An exposed tryptophan marks the site considered here, on a U-box domain-containing protein from Streblomastix strix. It lies on a helix, beside loops bearing isoleucines, prolines and an arginine. The binder is an antibody Fv. All structures and binding effects described here are predicted by computation, and none has been measured.

Target sequence: MNEGFICPITQEIMVDPVIAEDGISYEREAIVDWLKVNKTSPITRQRMSGRLQPDLELKKKIEYKN

Starting design: VH: QVQLQESGPGLVKPSETLSLTCTVSGGSVSSKNVEWGWIRQPPGKGLEWIGSIFDSGFTFYNPSLKSRVTISVDTSKNQFSLKMNSMTAADTAVYYCARGDDDDDGGYYNDYAHSAEYWGQGTLVTVSS VL: QSALTQPPSVSGAPGQRVAISCTGSSAIINDESGVHWYQQLPRTAPKLLIYGNSNRPSGVPDRFSGSQSGTSASLVITGLQPEDEADYFCQSLLIFYLMLVFGTGTKVTVL

Predicted complex (target, then binder):
Amino acid sequence: MNEGFICPITQEIMVDPVIAEDGISYEREAIVDWLKVNKTSPITRQRMSGRLQPDLELKKKIEYKN
Amino acid sequence: QVQLQESGPGLVKPSETLSLTCTVSGGSVSSKNVEWGWIRQPPGKGLEWIGSIFDSGFTFYNPSLKSRVTISVDTSKNQFSLKMNSMTAADTAVYYCARGDDDDDGGYYNDYAHSAEYWGQGTLVTVSS
Amino acid sequence: QSALTQPPSVSGAPGQRVAISCTGSSAIINDESGVHWYQQLPRTAPKLLIYGNSNRPSGVPDRFSGSQSGTSASLVITGLQPEDEADYFCQSLLIFYLMLVFGTGTKVTVL
């Protein structure tokens, strides 16, 4: 299993990966819920906005590996 | 000044559940931007992180222990707790509670990220028949 | 298990310099989070000694210093003193699981 497929928050393989401002991919619903109550990256603990972009390349890799 | 004290049984039988409590004094378990953690150390061996709970209620567990660990907070008692199911002799260790990060200084907590600044004294838990 | 490797022991005479390495993968030692160091005196809880690669908490003598380069971190003790005899652990974050990882530990012996 590729550890890069794991969401840091859920600790499970992502289904809908998104890239946050810290450059790290998370499960969309998990990082949205995190940012409702925490204004920082779970990893760096630096402040970041709620801007998220789909990680389509990672999503393809996860779906290819099944 | 924040102080942490573990409490719970020192002896647990195989297959039973360990329950430990960490009492926080000199501060609040509800402090913002704080990570409350459990770490253990088998006698004569190194440190192993068990899991953490953030002030927001999010929990994170060591993947090797996740299936049998629960960490929770009791704000009314200013405590947080560890439950670990299905104990075996391999779980014999000193168990520490710890606190990381500080919620009052956004400019400095990046350097402290995921450190453990405050530690309890530790409590030995022996798993034996 | 632990992916942060330290030498099992180092030794030095009083006044000398010792260095402790801490090595791991880029998922553990990287630019996203810093390496922290703990001192554990005999029969006591660990104490935060260095945070964020190189910062000293209040009360930690300046003879303790830390650094990070690539996937390696280092703790240096200069002017080694008898009270420095302890176990030392590095610690960082495995980013895939938000998992705290401690190094294998190094015993410092003062001769």

Numbering runs sequentially along each chain and follows no antibody scheme. Binder residues are labelled heavy or light, and all others belong to the target. Initially, CDR-H2 covers Ile9, Trp34 and Val37, CDR-H3 meets Arg45, and CDR-L3 reaches from Glu3 to Ile43. Each mutant is compared with the working design, the best obtained up to that point.

## Heavy A113V with light F96M and Y97H

Heavy Ala113 rests against Arg45, and light Phe96 against Glu3 and Gly4. Light Tyr97 contacts Glu3, Ile6 and Gln11, with a backbone hydrogen bond to the last. Replacing them with valine, methionine and histidine is predicted to be highly unfavorable for binding. No reliable complex emerges. Reduced aromatic surface and crowding at Arg45 are both possible causes.

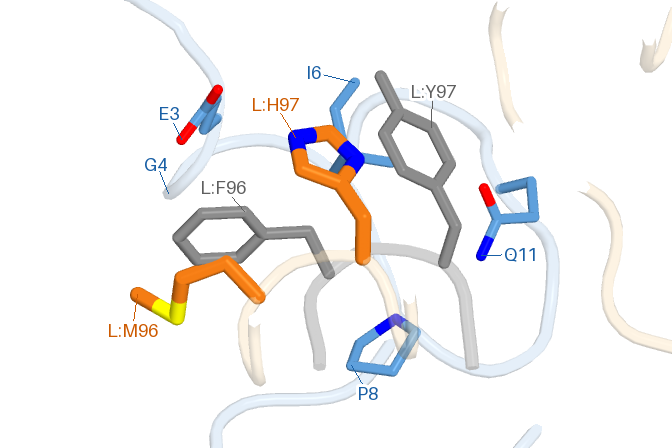
Light Y97H and F96M near Glu3, Gly4, Ile6 and Gln11, with old side chains in gray, new ones in orange and target residues in blue. Throughout, dashed lines are the polar contacts of just the one model drawn; the description keeps to bonds found in a majority of the models.

## Heavy F54Y, F58T and H114L

Heavy Phe54 lies against Trp34 and Arg45, while heavy Phe58 covers Ile9, Asp33, Trp34 and Val37. Heavy His114 contacts Arg45 and hydrogen bonds to the backbone of Pro42 and Ile43. What these replacements produce is much weaker predicted binding. The mutant cannot be placed with confidence. Threonine offers little of a ring's surface and leucine's side chain cannot hydrogen bond, so either might contribute.

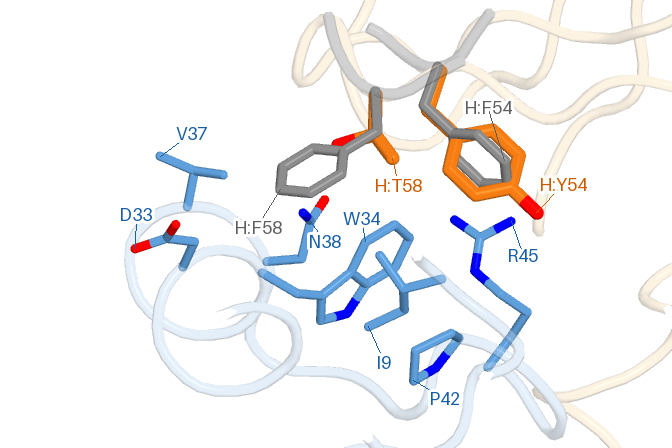
Heavy F58T and F54Y, overlaid on the earlier design's pose, near Ile9, Trp34, Val37 and Arg45.

## Light F96N

Light Phe96 lies over Glu3 and Gly4. When asparagine takes its place, predicted affinity falls. The binding geometry becomes uncertain. Glycine leaves the helix backbone exposed, and a broad ring probably covers it better than a small polar amide.

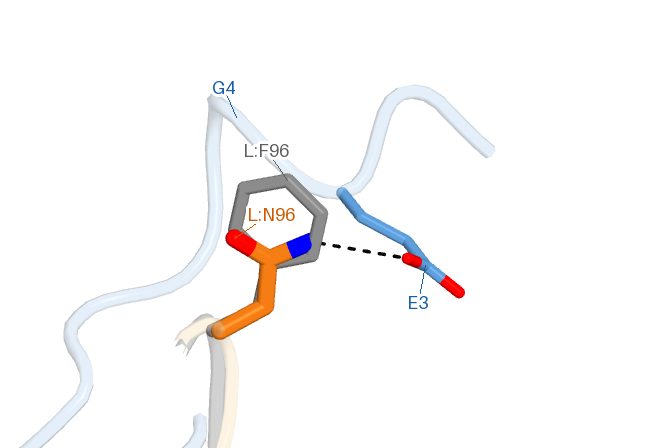
Light F96N beside Glu3 and Gly4.

## Heavy N110H with light S33T, Y97E and L98Y

Heavy Asn110 grazes Thr44 and Gln46, and light Ser33 grazes Ile43. Light Tyr97 contacts Glu3, Ile6 and Gln11, and light Leu98 sits among Pro8, Pro42 and Ile43. With all four replaced, modelled binding gets much worse. No dependable pose is found. Glutamate may be repelled by Glu3, and tyrosine may overfill the leucine's place, but neither effect is isolated.

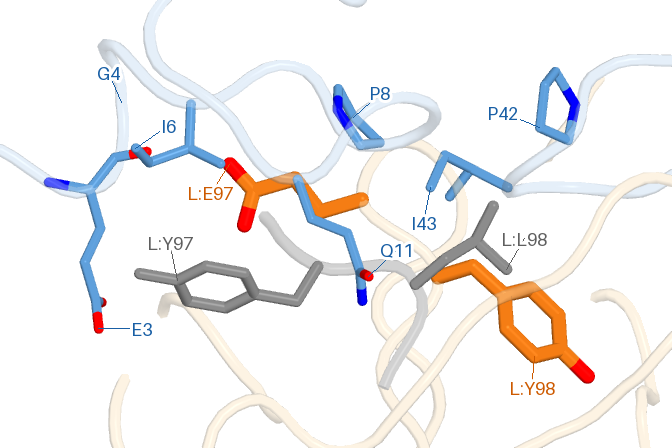
Light Y97E and L98Y, overlaid on the earlier design's pose, near Glu3, Ile6, Pro8, Pro42 and Ile43.

## Heavy F54Y, S56T, Y108E and Y109P

Heavy Phe54 contacts Trp34 and Arg45, and heavy Ser56 touches Val37 and hydrogen bonds to Asn38. Heavy Tyr108 has no lasting contact, while heavy Tyr109 brushes Gln46. With these replacements, computed affinity rises, and the mutant becomes the working design.

Heavy Tyr54 stays on Trp34, and heavy Thr56 keeps its hydrogen bond while adding packing against Asn38, plausibly through its methyl group. Heavy Glu108 and Pro109 only skim Gln46. The credit cannot be divided, although F54Y is evidently tolerated in this setting.

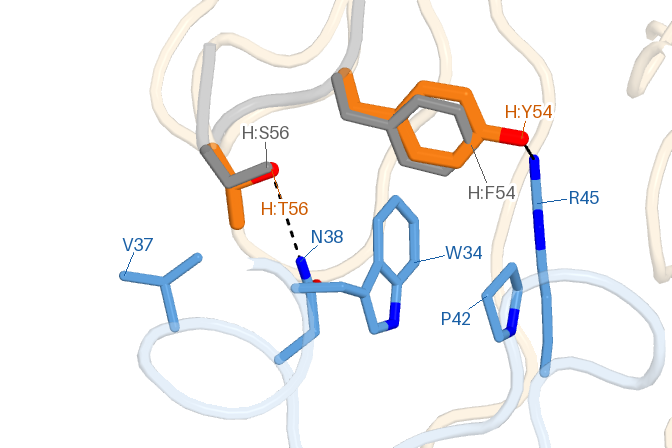
Heavy S56T and F54Y beside Trp34, Val37, Asn38 and Arg45.

## Heavy N110I with light I95P and Y97E

Heavy Asn110 now lies against Arg45, light Ile95 against Ile43, and light Tyr97 against Ile6 and Gln11. Given these replacements, the mutant is expected to fall far short of the working design. Its pose is unresolved. Y97E again accompanies a large loss, though proline could also distort CDR-L3.

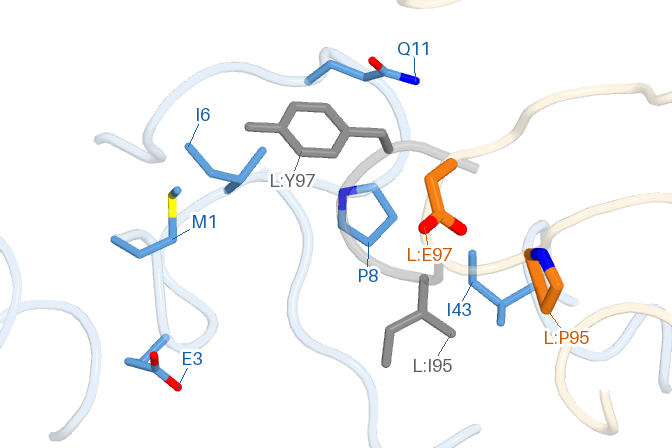
Light Y97E and I95P near Glu3, Ile6, Gln11 and Ile43.

## Heavy F58W

Heavy Phe58 contacts Ile9, Asp33 and Trp34 in the working design. Tryptophan here is predicted to be roughly neutral for binding and is not adopted. The indole meets the same residues, suggesting room for a larger ring but little to gain from it.

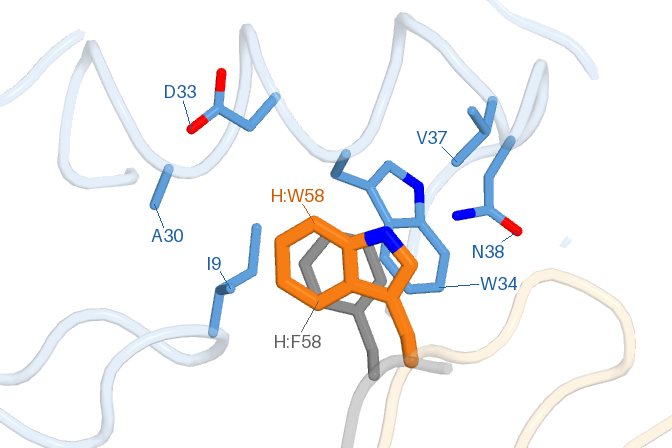
Heavy F58W beside Ile9, Asp33, Trp34 and Val37.

## Light Y97I

Light Tyr97 lies against Ile6 and Gln11, its backbone hydrogen bonded to the latter. What isoleucine produces is weaker predicted binding. All those contacts persist, while heavy Phe58 shifts from Ile9 to Val37. The contacts do not clearly explain the loss, though a flat ring may fit better than a branched chain.

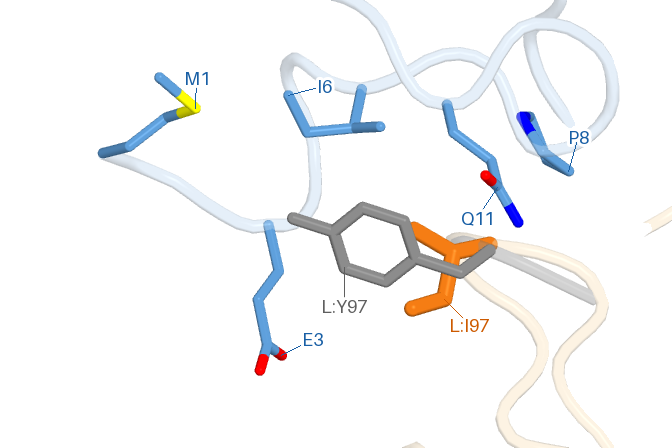
Light Y97I beside Ile6 and Gln11.

## Heavy Y54W, T56N, F60V and A113F

Heavy Tyr54 contacts Trp34, heavy Thr56 meets Val37 and Asn38, heavy Phe60 covers Ile9 and Trp34, and heavy Ala113 adjoins Arg45. When all four are replaced, predicted affinity falls sharply. No convincing complex is obtained. Phenylalanine may crowd Arg45 and valine may leave Ile9 uncovered, but the causes cannot be separated.

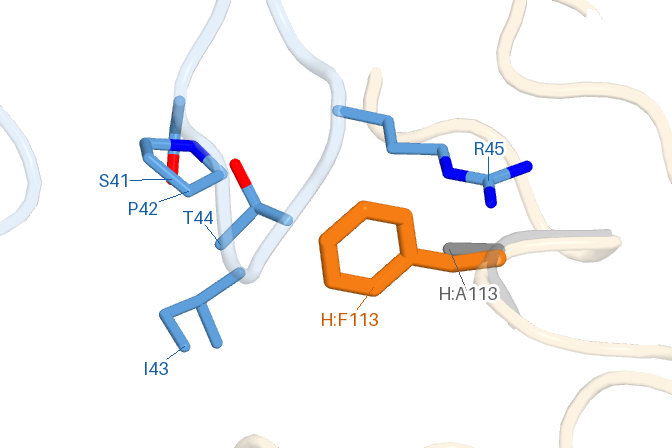
Heavy A113F, overlaid on the earlier design's pose, near Pro42, Ile43, Thr44 and Arg45.

## Light E32K

Light Glu32, in CDR-L1, makes only glancing contact with Asp22, Ile24, Ile43 and Thr44. With lysine there, modelled binding gets better, and the replacement is carried forward.

Light Lys32 hydrogen bonds to the backbone of Asp22 and packs against Thr44. Elsewhere, heavy Phe60 reaches Gln11 and heavy Asp102 forms a backbone hydrogen bond with Arg45. The charge reversal probably relieves repulsion from Asp22 while supplying a donor for its carbonyl.

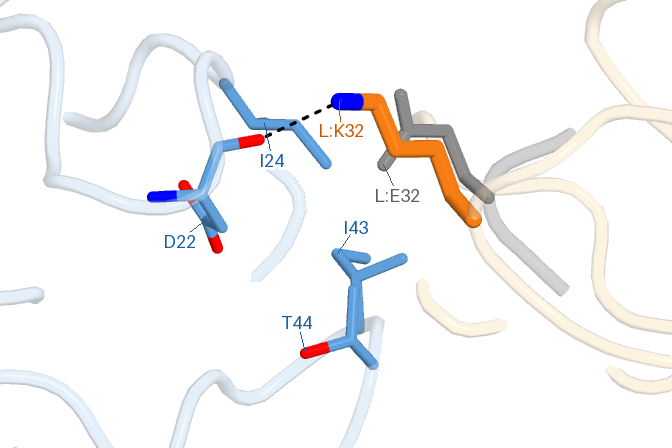
Light E32K near Asp22, Ile24, Ile43 and Thr44.

## Heavy T59A and D102G with light L94N

Heavy Thr59 has no lasting target contact, heavy Asp102 packs against Arg45 and bonds to it through the backbone, and light Leu94 brushes Glu3. With these replacements, computed affinity rises, giving a new working design.

Heavy Ala59 remains out of contact, heavy Gly102 only grazes Arg45, and light Asn94 still brushes Glu3. Heavy Thr56 regains its packing and hydrogen bond with Asn38, heavy Phe58 trades Ile9 for Val37, and heavy Phe60 leaves Gln11. The replaced residues gain no contacts, so any benefit may come indirectly, through loop conformation.

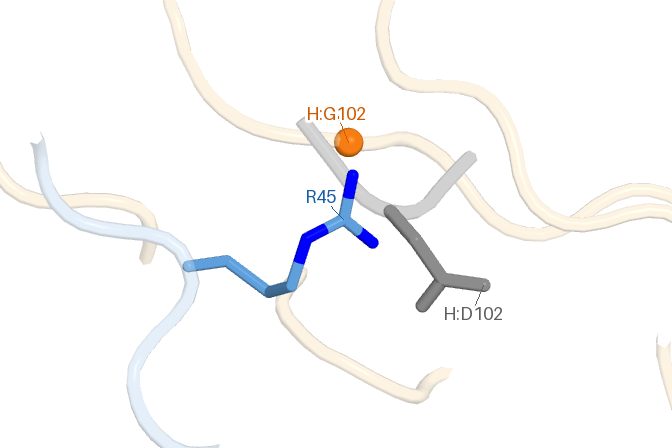
Heavy D102G beside Arg45.

## Heavy G107Y

Heavy Gly107 makes no persistent contact with the target. Given tyrosine here, the mutant is expected to roughly equal the working design, which is retained. The ring reaches Arg47, and heavy Asp101 gains a salt bridge with Arg45. These additions may be too exposed to matter, or offset by lost loop flexibility.

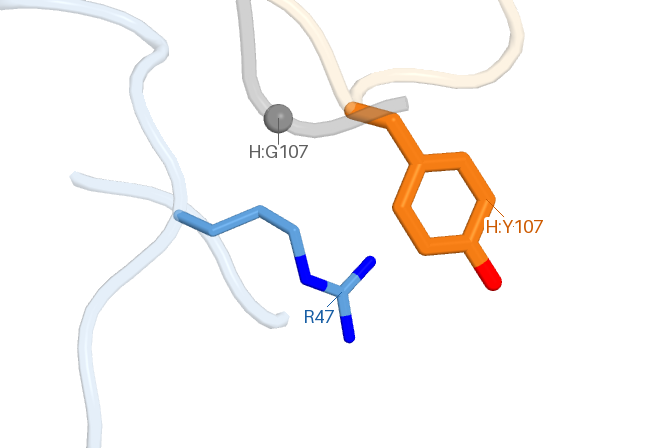
Heavy G107Y beside Arg47.

## Light S33V

Light Ser33 has no stable contact in the working design. Replacing it with valine is predicted to be favorable for binding, and the change is kept. Light Val33 packs against Ile43, and the salt bridge between heavy Asp101 and Arg45 appears here too. Valine probably extends the nonpolar enclosure that light Leu93, Ile95 and Leu98 form around Ile43.

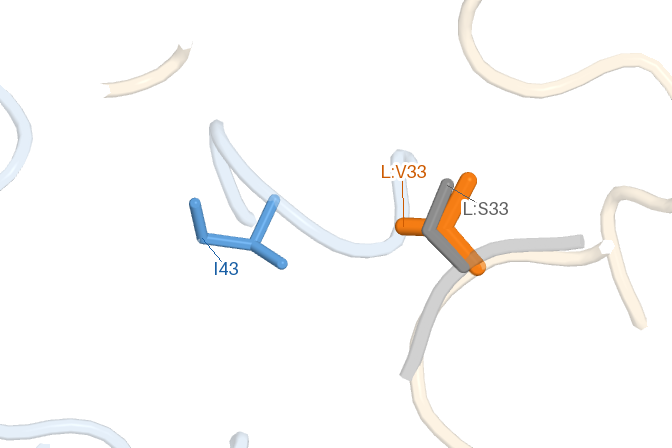
Light S33V beside Ile43.

## Heavy N110Q

Heavy Asn110 rests against Arg45. What glutamine produces is essentially unaltered predicted binding, so asparagine stays. The longer amide contacts Gln46 instead, apparently exchanging one surface contact for another of similar value.

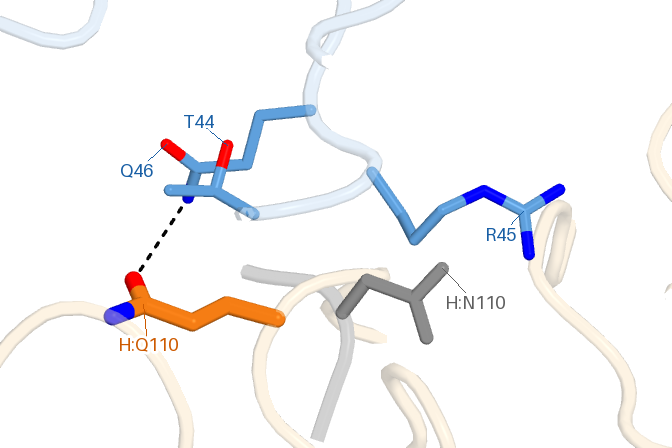
Heavy N110Q near Thr44, Arg45 and Gln46.

## Heavy F60Y and G106K with light F96W

Heavy Phe60 covers Ile9 and Trp34, heavy Gly106 skims Arg47, and light Phe96 lies over Glu3 and Gly4. When these replacements are made, predicted affinity falls.

Light Trp96 preserves its contacts, but heavy Tyr60 and Lys106 make no lasting ones. Heavy Phe58 loses Asp33, light Tyr97 loses packing on Gln11, and the Arg45 salt bridge passes from heavy Asp101 to heavy Glu35. A hydroxyl may be poorly accommodated against Ile9 and Trp34, although F60Y is not tested alone.

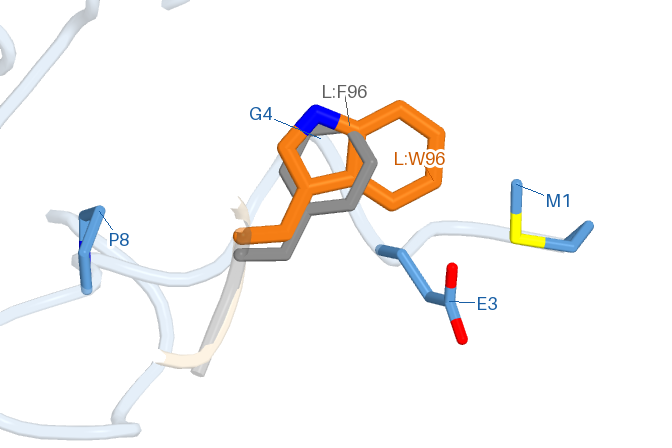
Light F96W near Glu3, Gly4 and Pro8.

## Heavy F58W, Y61H and D101E

Heavy Phe58 contacts Asp33, Trp34 and Val37, heavy Tyr61 hydrogen bonds through its backbone to Gln11, and heavy Asp101 pairs with Arg45. With these replacements, modelled binding stays about where it was, and the working design stands.

Heavy Trp58 takes up Ile9 in place of Val37, and heavy His61 keeps the backbone bond. Heavy Glu101 loses contact with the target, suggesting that the salt bridge is dispensable or compensated for.

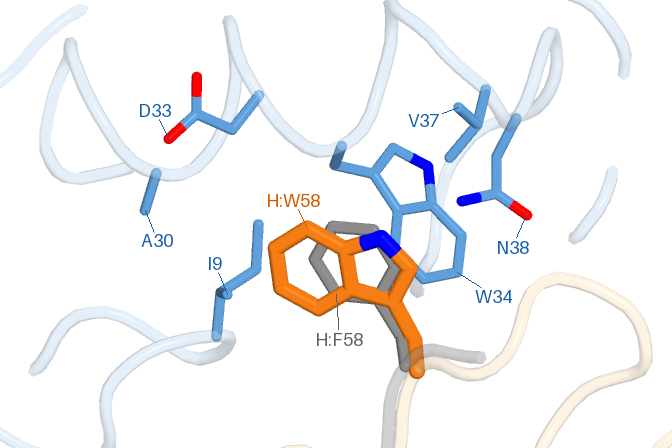
Heavy F58W near Ile9, Asp33, Trp34 and Val37.

## The resulting design and the preferences of the site

The best design carries heavy F54Y, S56T, T59A, D102G, Y108E and Y109P with light E32K, S33V and L94N. It is predicted to bind far better than the starting design, with a confidently modelled interface.

Final design: VH: QVQLQESGPGLVKPSETLSLTCTVSGGSVSSKNVEWGWIRQPPGKGLEWIGSIYDTGFAFYNPSLKSRVTISVDTSKNQFSLKMNSMTAADTAVYYCARGDGDDDGGEPNDYAHSAEYWGQGTLVTVSS VL: QSALTQPPSVSGAPGQRVAISCTGSSAIINDKVGVHWYQQLPRTAPKLLIYGNSNRPSGVPDRFSGSQSGTSASLVITGLQPEDEADYFCQSLNIFYLMLVFGTGTKVTVL

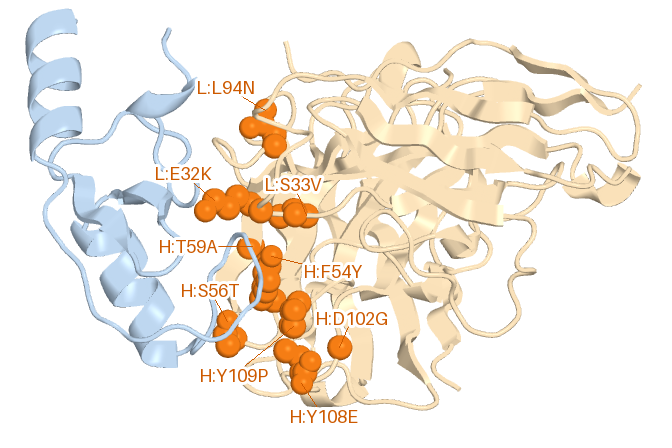
The final complex, with the target in pale blue, the binder in pale orange and side chains that differ from the start as orange spheres.

The predictions favor aromatic residues at heavy 54, 58 and 60 around Trp34 and Ile9, with phenylalanine or tryptophan serving at heavy 58, and a small hydrogen bonding residue at heavy 56 for Asn38. Ile43 is best surrounded by aliphatic side chains at light 33, 93, 95 and 98. Lysine suits light 32, near Asp22, and rings suit light 96 and 97, over Glu3, Gly4 and Ile6. The favored designs also keep heavy Ala113 against Arg45, heavy His114 bonded to the backbone of Pro42 and Ile43, and hydrogen bonds to Gln11 from heavy Lys66 and the backbones of heavy 61 and light 97.

The clearest things to avoid are asparagine at light 96, isoleucine at light 97 and glutamate at light 32. Glutamate at light 97, larger residues at heavy 113 and departures from heavy Phe60 are suspect, but occur only in combinations. Extra contacts with Gln46 or Arg47 bring no clear predicted gain.